# Side-chain swaps at a nanobody interface with HxsD

The nanobody covers a stretch of β-strand and a neighbouring helix on the Klebsiella His-Xaa-Ser system protein HxsD. This surface combines aromatic and aliphatic side chains with exposed backbone and acidic groups.

Target sequence: MKKTEEFDRWERAVVFPFIRQRFEYASSACLIYHMIEQYEDIYTYLIDGEEIIKIEISRVDGGITIDNVKSVLEYMKETKKRNFQEYLKELLELSNRDDCQL

Starting nanobody: QVQLQESGGGLVQPGGSLRLSCAASGFTGYIQNMSWVRQAPGEGREWVSSIDGFTDSTYYDDSVKGRFTIARDNVKNTLYLLMDSLKSDDTAVYYCTTDISDPWSRIFSEVWGQGTQVTVSS

Predicted structure:
Amino acid sequence: MKKTEEFDRWERAVVFPFIRQRFEYASSACLIYHMIEQYEDIYTYLIDGEEIIKIEISRVDGGITIDNVKSVLEYMKETKKRNFQEYLKELLELSNRDDCQL
Amino acid sequence: QVQLQESGGGLVQPGGSLRLSCAASGFTGYIQNMSWVRQAPGEGREWVSSIDGFTDSTYYDDSVKGRFTIARDNVKNTLYLLMDSLKSDDTAVYYCTTDISDPWSRIFSEVWGQGTQVTVSS
């Protein structure tokens, strides 16, 4: 079991519907990164191995927005840290599998 | 198993300083956002500060901005919180927390330390 069962259920019940609404034909969404901030949680997803999106969830009212859509190549150029680039390359290999199914 | 252990708490007078440490052990993946969270008696948990595990960007709650500094040592896998100009309102248990991910094993887990007590009292 890779994610906690609680997180996986939450993700599929709350986050994935918003991803499907914006990306109707997407088949996979792999969580890359989670940032905790004062008023929101920010989740970065890899969509179909091709696009990076950020999902912002308000801690105040639970509102969800999807923002900062970029191609993987564009995102890699903006991210200078080698360890993060290696991490993303590993995720790209996994995105060709059924492991992040929408 | 990733484990986080906080240290460096104690009793200090107002205006004093402390340095908290959070040592990570058993690490088998990529560390994401690392954060300090505090809880005063009878209150909920309050986010204090975060550092982005990949960009090293730092973020602070407004109540500690300018007084607290978050830093990490990637060689030692240690997160620090340097607290200056301490006030009685800073009295709390301070927890270190992080997200651990490994794309090959597909583990994404939130990990918390046991906490270290900080008491600011005249």
């Amino acid at each position: 079991m890779k994610k906690t069962e609680e997180f996986d259920r939450w993700e599929r019940a709350v986050v994935f519907p918003f991803i499907r609404q914006r990306f109707e034909y997407a088949s996979s969404a792999c969580l890359i990164y989670h940032m905790i901030e004062q008023y929101e949680d920010i989740y970065t997803y890899l969509i179909d191995g091709e696009e990076i999106i950020k999902i912002e969830i308000s801690r105040v009212d639970g509102g969800i927005t999807i923002d900062n859509v970029k191609s993987v190549l564009e995102y890699m150029k903006e991210t200078k840290k080698r360890n993060f680039q290696e991490y993303l390359k590993e995720l790209l290999e996994l995105s060709n599998r059924d492991d992040c199914q929408l | 198993q990733v484990q986080l252990q906080e240290s460096g708490g104690g009793l200090v007078q107002p205006g004093g300083s402390l340095r908290l440490s959070c040592a990570a052990s058993g690490f088998t993946g990529y560390i994401q956002n690392m954060s300090w969270v505090r809880q005063a008696p009878g209150e909920g948990r309050e986010w204090v500060s975060s550092i982005d595990g990949f960009t090293d960007s730092t973020y602070y709650d407004d109540s500690v901005k300018g007084r607290f500094t978050i830093a990490r040592d990637n060689v030692k896998n240690t997160l620090y919180l340097l607290m200056d100009s301490l006030k009685s309102d800073d009295t709390a248990v301070y927890y270190c927390t992080t997200d651990i991910s490994d794309p090959w094993s597909r583990i994404f887990s939130e990990v918390w330390g046991q906490g270290t007590q900080v008491t600011v009292s005249s």

Numbering is sequential along each chain, without an antibody scheme. All structures and outcomes are computed, and no binding has been measured. Each round modifies the best design so far, called the reference.

## Round 1: p.Gln32Leu

The p.Gln32Leu swap lowers predicted affinity. In CDR1, glutamine packs against target Tyr33 and hydrogen-bonds to target Tyr87 and the Ile32 backbone. Leucine's side chain cannot form these bonds, a possible explanation, although the variant has no reliable pose.

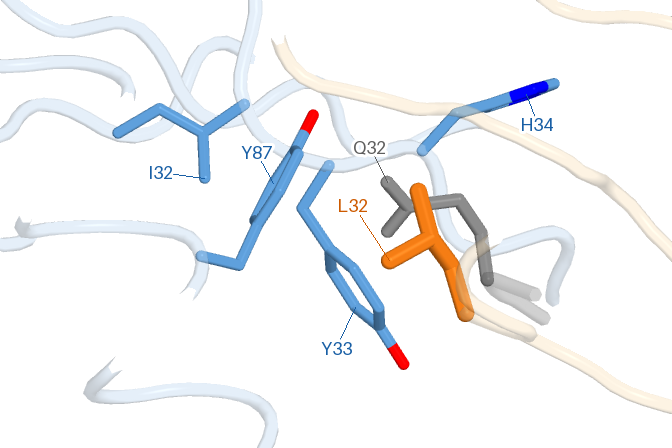
The p.Gln32Leu swap (old side chain gray, new orange) beside target Ile32, Tyr33 and Tyr87 (blue). Only one of the repeated predictions is pictured each time, with dashes for its possible hydrogen bonds; the description keeps to bonds found in a majority of the models.

## Round 2: p.Tyr59Phe and p.Arg106Thr

Against the reference, p.Tyr59Phe with p.Arg106Thr loses on predicted affinity. CDR2 Tyr59 rests on target Met35, while CDR3 Arg106 forms a salt bridge with target Asp99. The swaps remove a hydroxyl and a charge; either could matter, and the variant's placement is uncertain.

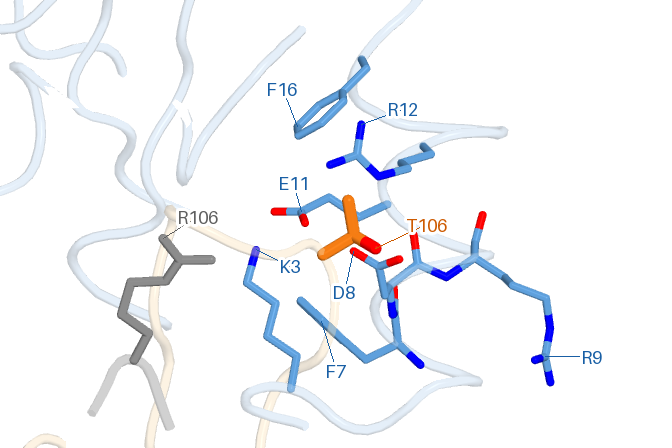
The p.Arg106Thr swap, overlaid on the reference pose, with target Lys3, Phe7 and Glu11.

## Round 3: p.Ser35Trp and p.Arg106Thr

Combining p.Ser35Trp and p.Arg106Thr is a probable impairment to modelled binding. CDR1 Ser35 only grazes target Ile36, and tryptophan may be too bulky there. Threonine again removes the charge facing target Asp99. No dependable pose emerges to distinguish these explanations.

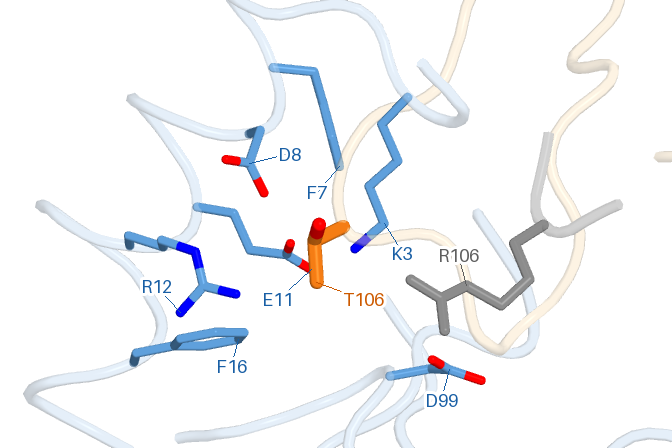
The p.Arg106Thr swap, overlaid on the reference pose, with target Lys3, Phe7 and Asp99.

## Round 4: p.Tyr59Asn

For p.Tyr59Asn, computed affinity is lower than the reference's. Small, polar asparagine probably cannot replace the aromatic surface lying against target Met35, though its own contacts are unresolved. The starting design remains the reference.

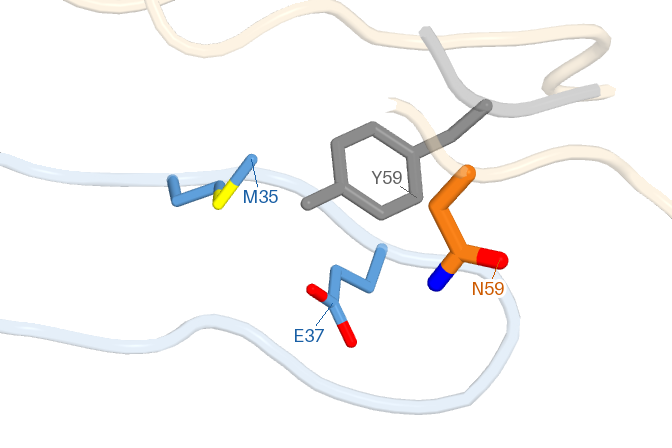
The p.Tyr59Asn swap beside target Met35 and Glu37.

## Round 5: p.Trp104Arg and p.Ile107Trp

Together, p.Trp104Arg and p.Ile107Trp raise predicted affinity, and both are carried forward. CDR3 position 104 trades packing against target Leu94 for a salt bridge with target Glu90. Position 107, previously without a steady partner, meets target Thr4. The binder's Pro103 backbone gains a hydrogen bond to target Arg97, while its Tyr30 loses packing against target Glu90. Charge pairing plausibly helps, but neither swap is isolated.

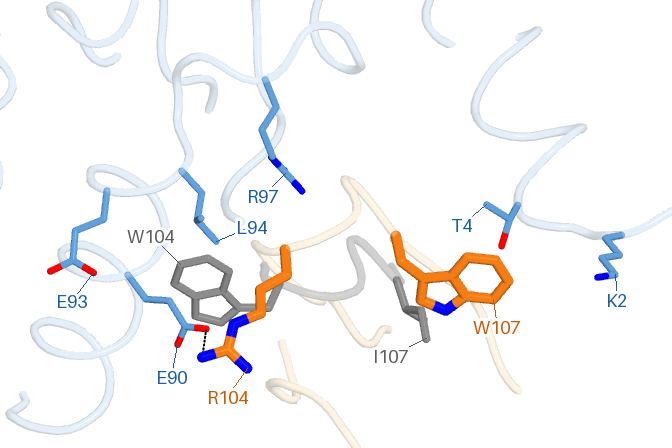
The p.Trp104Arg and p.Ile107Trp swaps with target Thr4, Glu90 and Leu94.

## Round 6: p.Asp52Ile and p.Thr55Tyr

Against the reference, p.Asp52Ile with p.Thr55Tyr loses heavily on predicted affinity. In CDR2, Asp52 hydrogen-bonds to target Tyr33 and touches Met35, while Thr55 meets target Lys81. Losing that bond or crowding the loop might explain why no convincing pose is found.

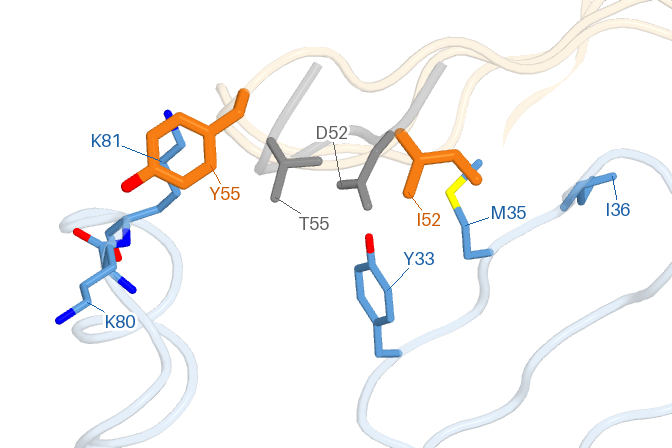
The p.Asp52Ile and p.Thr55Tyr swaps, overlaid on the reference pose, with target Tyr33, Met35 and Lys81.

## Round 7: p.Tyr30Met and p.Pro103Phe

Pairing p.Tyr30Met with p.Pro103Phe is predicted to impair binding severely. CDR1 Tyr30 contacts target Tyr87 and hydrogen-bonds to Glu90; CDR3 Pro103 nestles against both and target Leu91. Methionine lacks the hydroxyl, and phenylalanine replaces a compact, rigid residue with a bulky one. Either could disturb the fit, but the new geometry is uncertain.

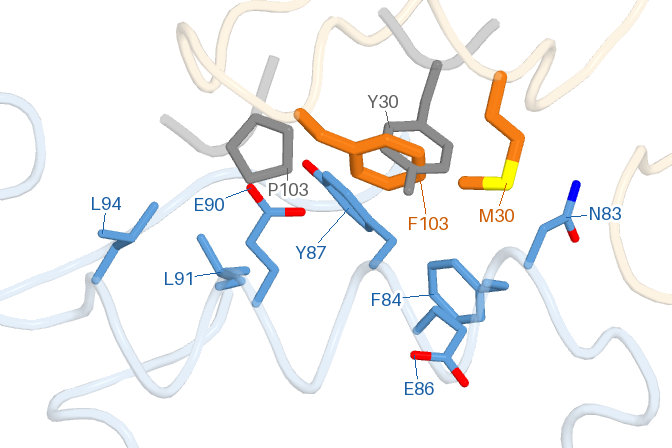
The p.Tyr30Met and p.Pro103Phe swaps with target Tyr87, Glu90 and Leu91.

## Round 8: p.Tyr30Phe and p.Phe54Tyr

For p.Tyr30Phe with p.Phe54Tyr, computed affinity falls below the reference's. Binder position 30 loses its hydrogen bond to target Glu90 and moves to Asn83 and Phe84. CDR2 Tyr54 gains hydrogen bonds with target Lys80 and Lys81. Both rings leave target Tyr87, which may outweigh the new bonds.

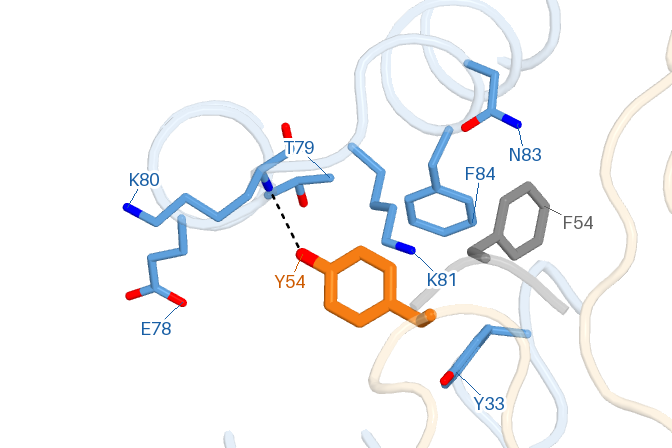
The p.Phe54Tyr swap with target Tyr33, Lys80, Lys81 and Phe84.

## Round 9: p.Asp99Ser

The p.Asp99Ser swap raises predicted affinity and joins the reference. The CDR3 aspartate hydrogen-bonds to target His34, which serine scarcely reaches, and contacts elsewhere also disappear. The contacts therefore do not explain the gain; avoiding the cost of burying a charge is one possibility.

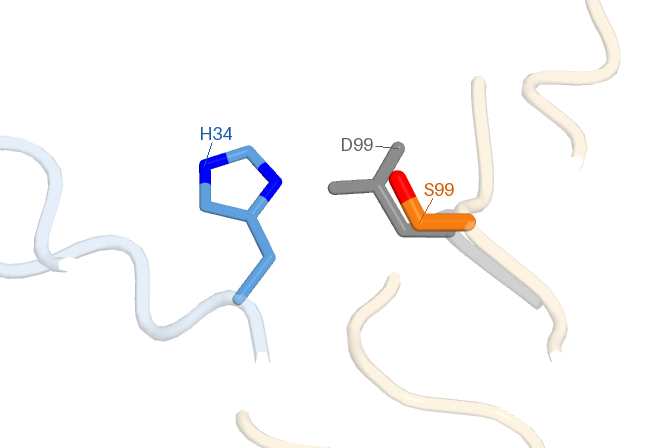
The p.Asp99Ser swap beside target His34.

## Round 10: p.Trp107Arg and p.Phe108Asn

Against the reference, p.Trp107Arg with p.Phe108Asn loses on predicted affinity. CDR3 position 107 gives up its contact with target Met1. Binder Phe108 covers target Leu31, Tyr33 and His34, whereas asparagine reaches only Leu31, adding a hydrogen bond to its backbone. Reduced aromatic packing is a plausible cause.

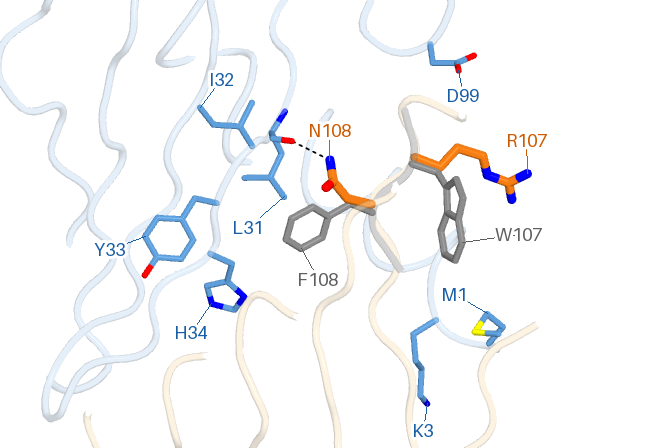
The p.Trp107Arg and p.Phe108Asn swaps with target Met1, Leu31, Tyr33 and His34.

## Round 11: p.Ser50Tyr and p.Ser99Asp

Combining p.Ser50Tyr and p.Ser99Asp is a probable impairment to modelled binding. CDR2 Ser50 hydrogen-bonds to the target's Ile36 backbone, but tyrosine finds no stable partner. The pose changes, and binder position 99 leaves target His34 for a salt bridge with Lys81. Bulk beside the strand, the restored charge or both may be responsible.

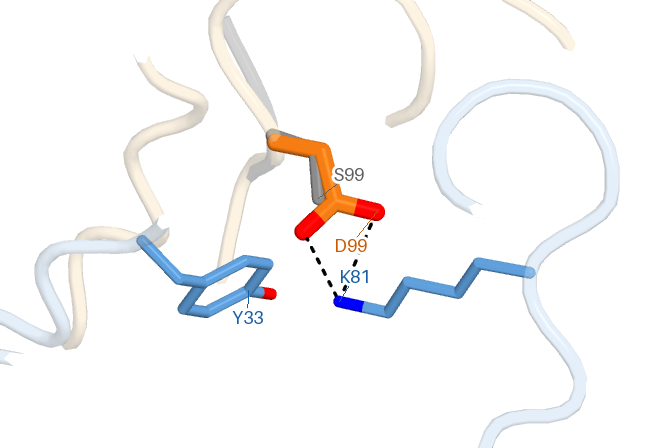
The p.Ser99Asp swap with target Tyr33 and Lys81, the reference binder overlaid on the new pose.

## Round 12: p.Asp52Thr and p.Arg106Lys

For p.Asp52Thr with p.Arg106Lys, computed affinity is far below the reference's. Binder Asp52 hydrogen-bonds to target Tyr33, and binder Arg106 now lies against target Ser95. Threonine removes the carboxylate, while lysine keeps the positive charge without the flat guanidinium. With no trustworthy pose, the cause remains open.

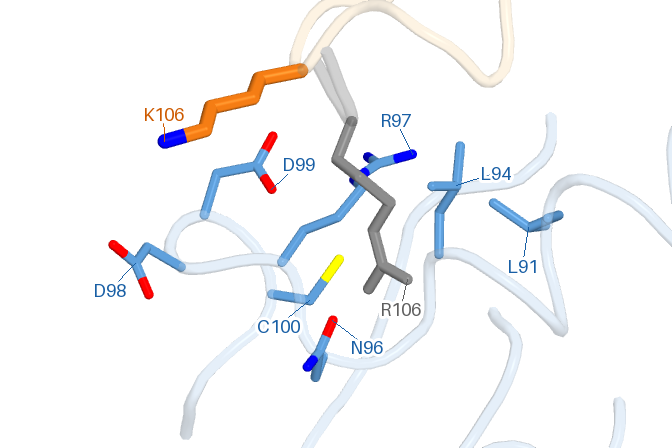
The p.Arg106Lys swap with target Leu94, Asn96 and Asp99.

## Round 13: p.Ser105Arg and p.Trp107Ile

Together, p.Ser105Arg and p.Trp107Ile raise predicted affinity, and both are retained. In CDR3, Ser105 brushes target Met1 and Asp99, whereas arginine has no persistent contact. The restored Ile107 only skims target Met1 and Lys2, replacing tryptophan's packing against Met1. However, binder Arg106 and Phe108 gain backbone-to-backbone hydrogen bonds with target Lys2, suggesting a better-seated loop.

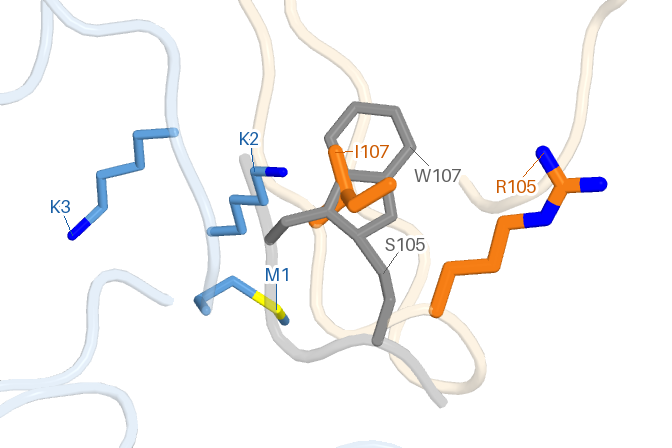
The p.Ser105Arg and p.Trp107Ile swaps with target Met1, Lys2 and Lys3.

## Round 14: p.Gln32Leu and p.Asn33Ser

Against the reference, p.Gln32Leu with p.Asn33Ser loses heavily on predicted affinity. In CDR1, leucine keeps glutamine's packing against target Tyr33, adds a backbone hydrogen bond to it and reaches Tyr87. Serine preserves asparagine's bond to the target's His34 backbone but loses the His34 side-chain bond and Ile36 packing. Those losses may contribute, although leucine alone is also unfavourable in round 1.

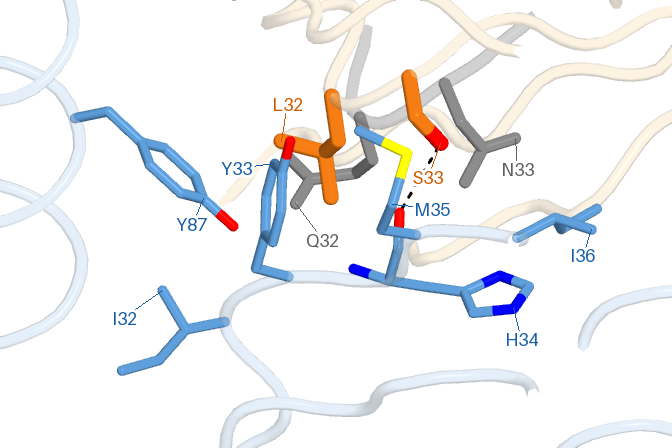
The p.Gln32Leu and p.Asn33Ser swaps with target Tyr33, His34, Ile36 and Tyr87.

## Round 15: p.Phe54Met

The p.Phe54Met swap is a probable impairment to modelled binding. CDR2 Phe54 sits among target Tyr33, Asn83, Phe84 and Tyr87. Methionine keeps only Tyr33 and Phe84, adding a backbone hydrogen bond to the former. Binder Tyr30 and Asn33 lose their bonds to target Glu90 and the His34 side chain, respectively, so the ring may also help position CDR1.

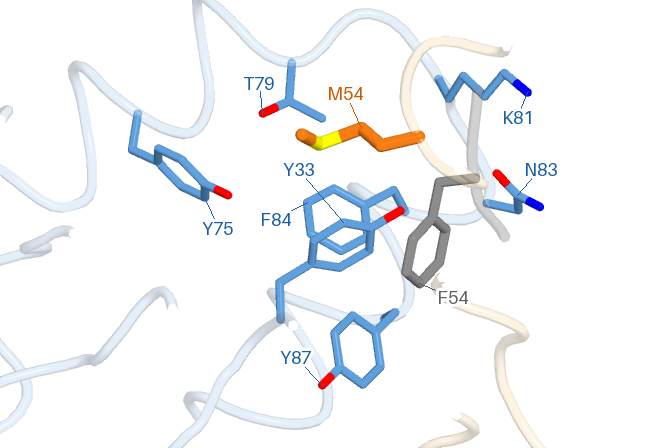
The p.Phe54Met swap with target Tyr33, Asn83, Phe84 and Tyr87.

## Round 16: p.Phe54Ser

For p.Phe54Ser, computed affinity is far below the reference's. Serine likewise loses target Asn83 and Tyr87, with the same CDR1 changes as methionine. The contacts do not explain the larger penalty, but serine presumably fills much less of this aromatic site.

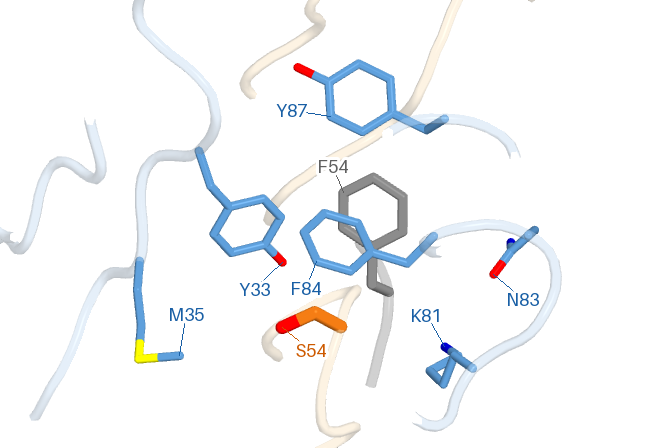
The p.Phe54Ser swap with target Tyr33, Asn83, Phe84 and Tyr87.

## What the predictions favour

The best design comes from round 13. It differs from the start by p.Asp99Ser, p.Trp104Arg and p.Ser105Arg, and has far better predicted affinity and a confidently modelled interface.

Final nanobody: QVQLQESGGGLVQPGGSLRLSCAASGFTGYIQNMSWVRQAPGEGREWVSSIDGFTDSTYYDDSVKGRFTIARDNVKNTLYLLMDSLKSDDTAVYYCTTSISDPRRRIFSEVWGQGTQVTVSS

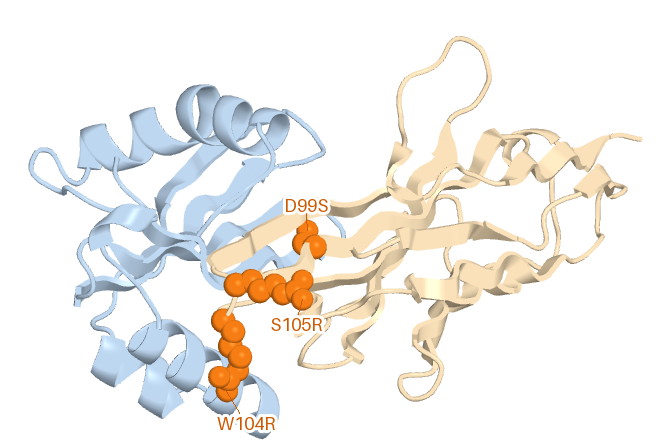
The final complex, with target pale blue, binder pale orange and side chains differing from the start as orange spheres.

The predictions favour phenylalanine at binder position 54, among target Tyr33, Phe84 and Tyr87. Along the target strand, they favour polar Gln32, Asn33, Ser50 and Asp52 on the binder, with its aromatic Trp47, Tyr59 and Phe108 supplying packing, and serine over aspartate at position 99. Against the helix, binder Tyr30, Ser101 and Pro103 engage target Tyr87, while positively charged Arg104 and Arg106 pair with target Glu90 and Asp99. The CDR3 backbone also holds target Lys2.

Single swaps argue against leucine at binder position 32, methionine or serine at 54, and asparagine at 59. Paired swaps suggest, less conclusively, avoiding added bulk at 35, 50, 55 and 103, and preserving the hydrogen-bonding groups at 30, 33 and 52 and the ring at 108.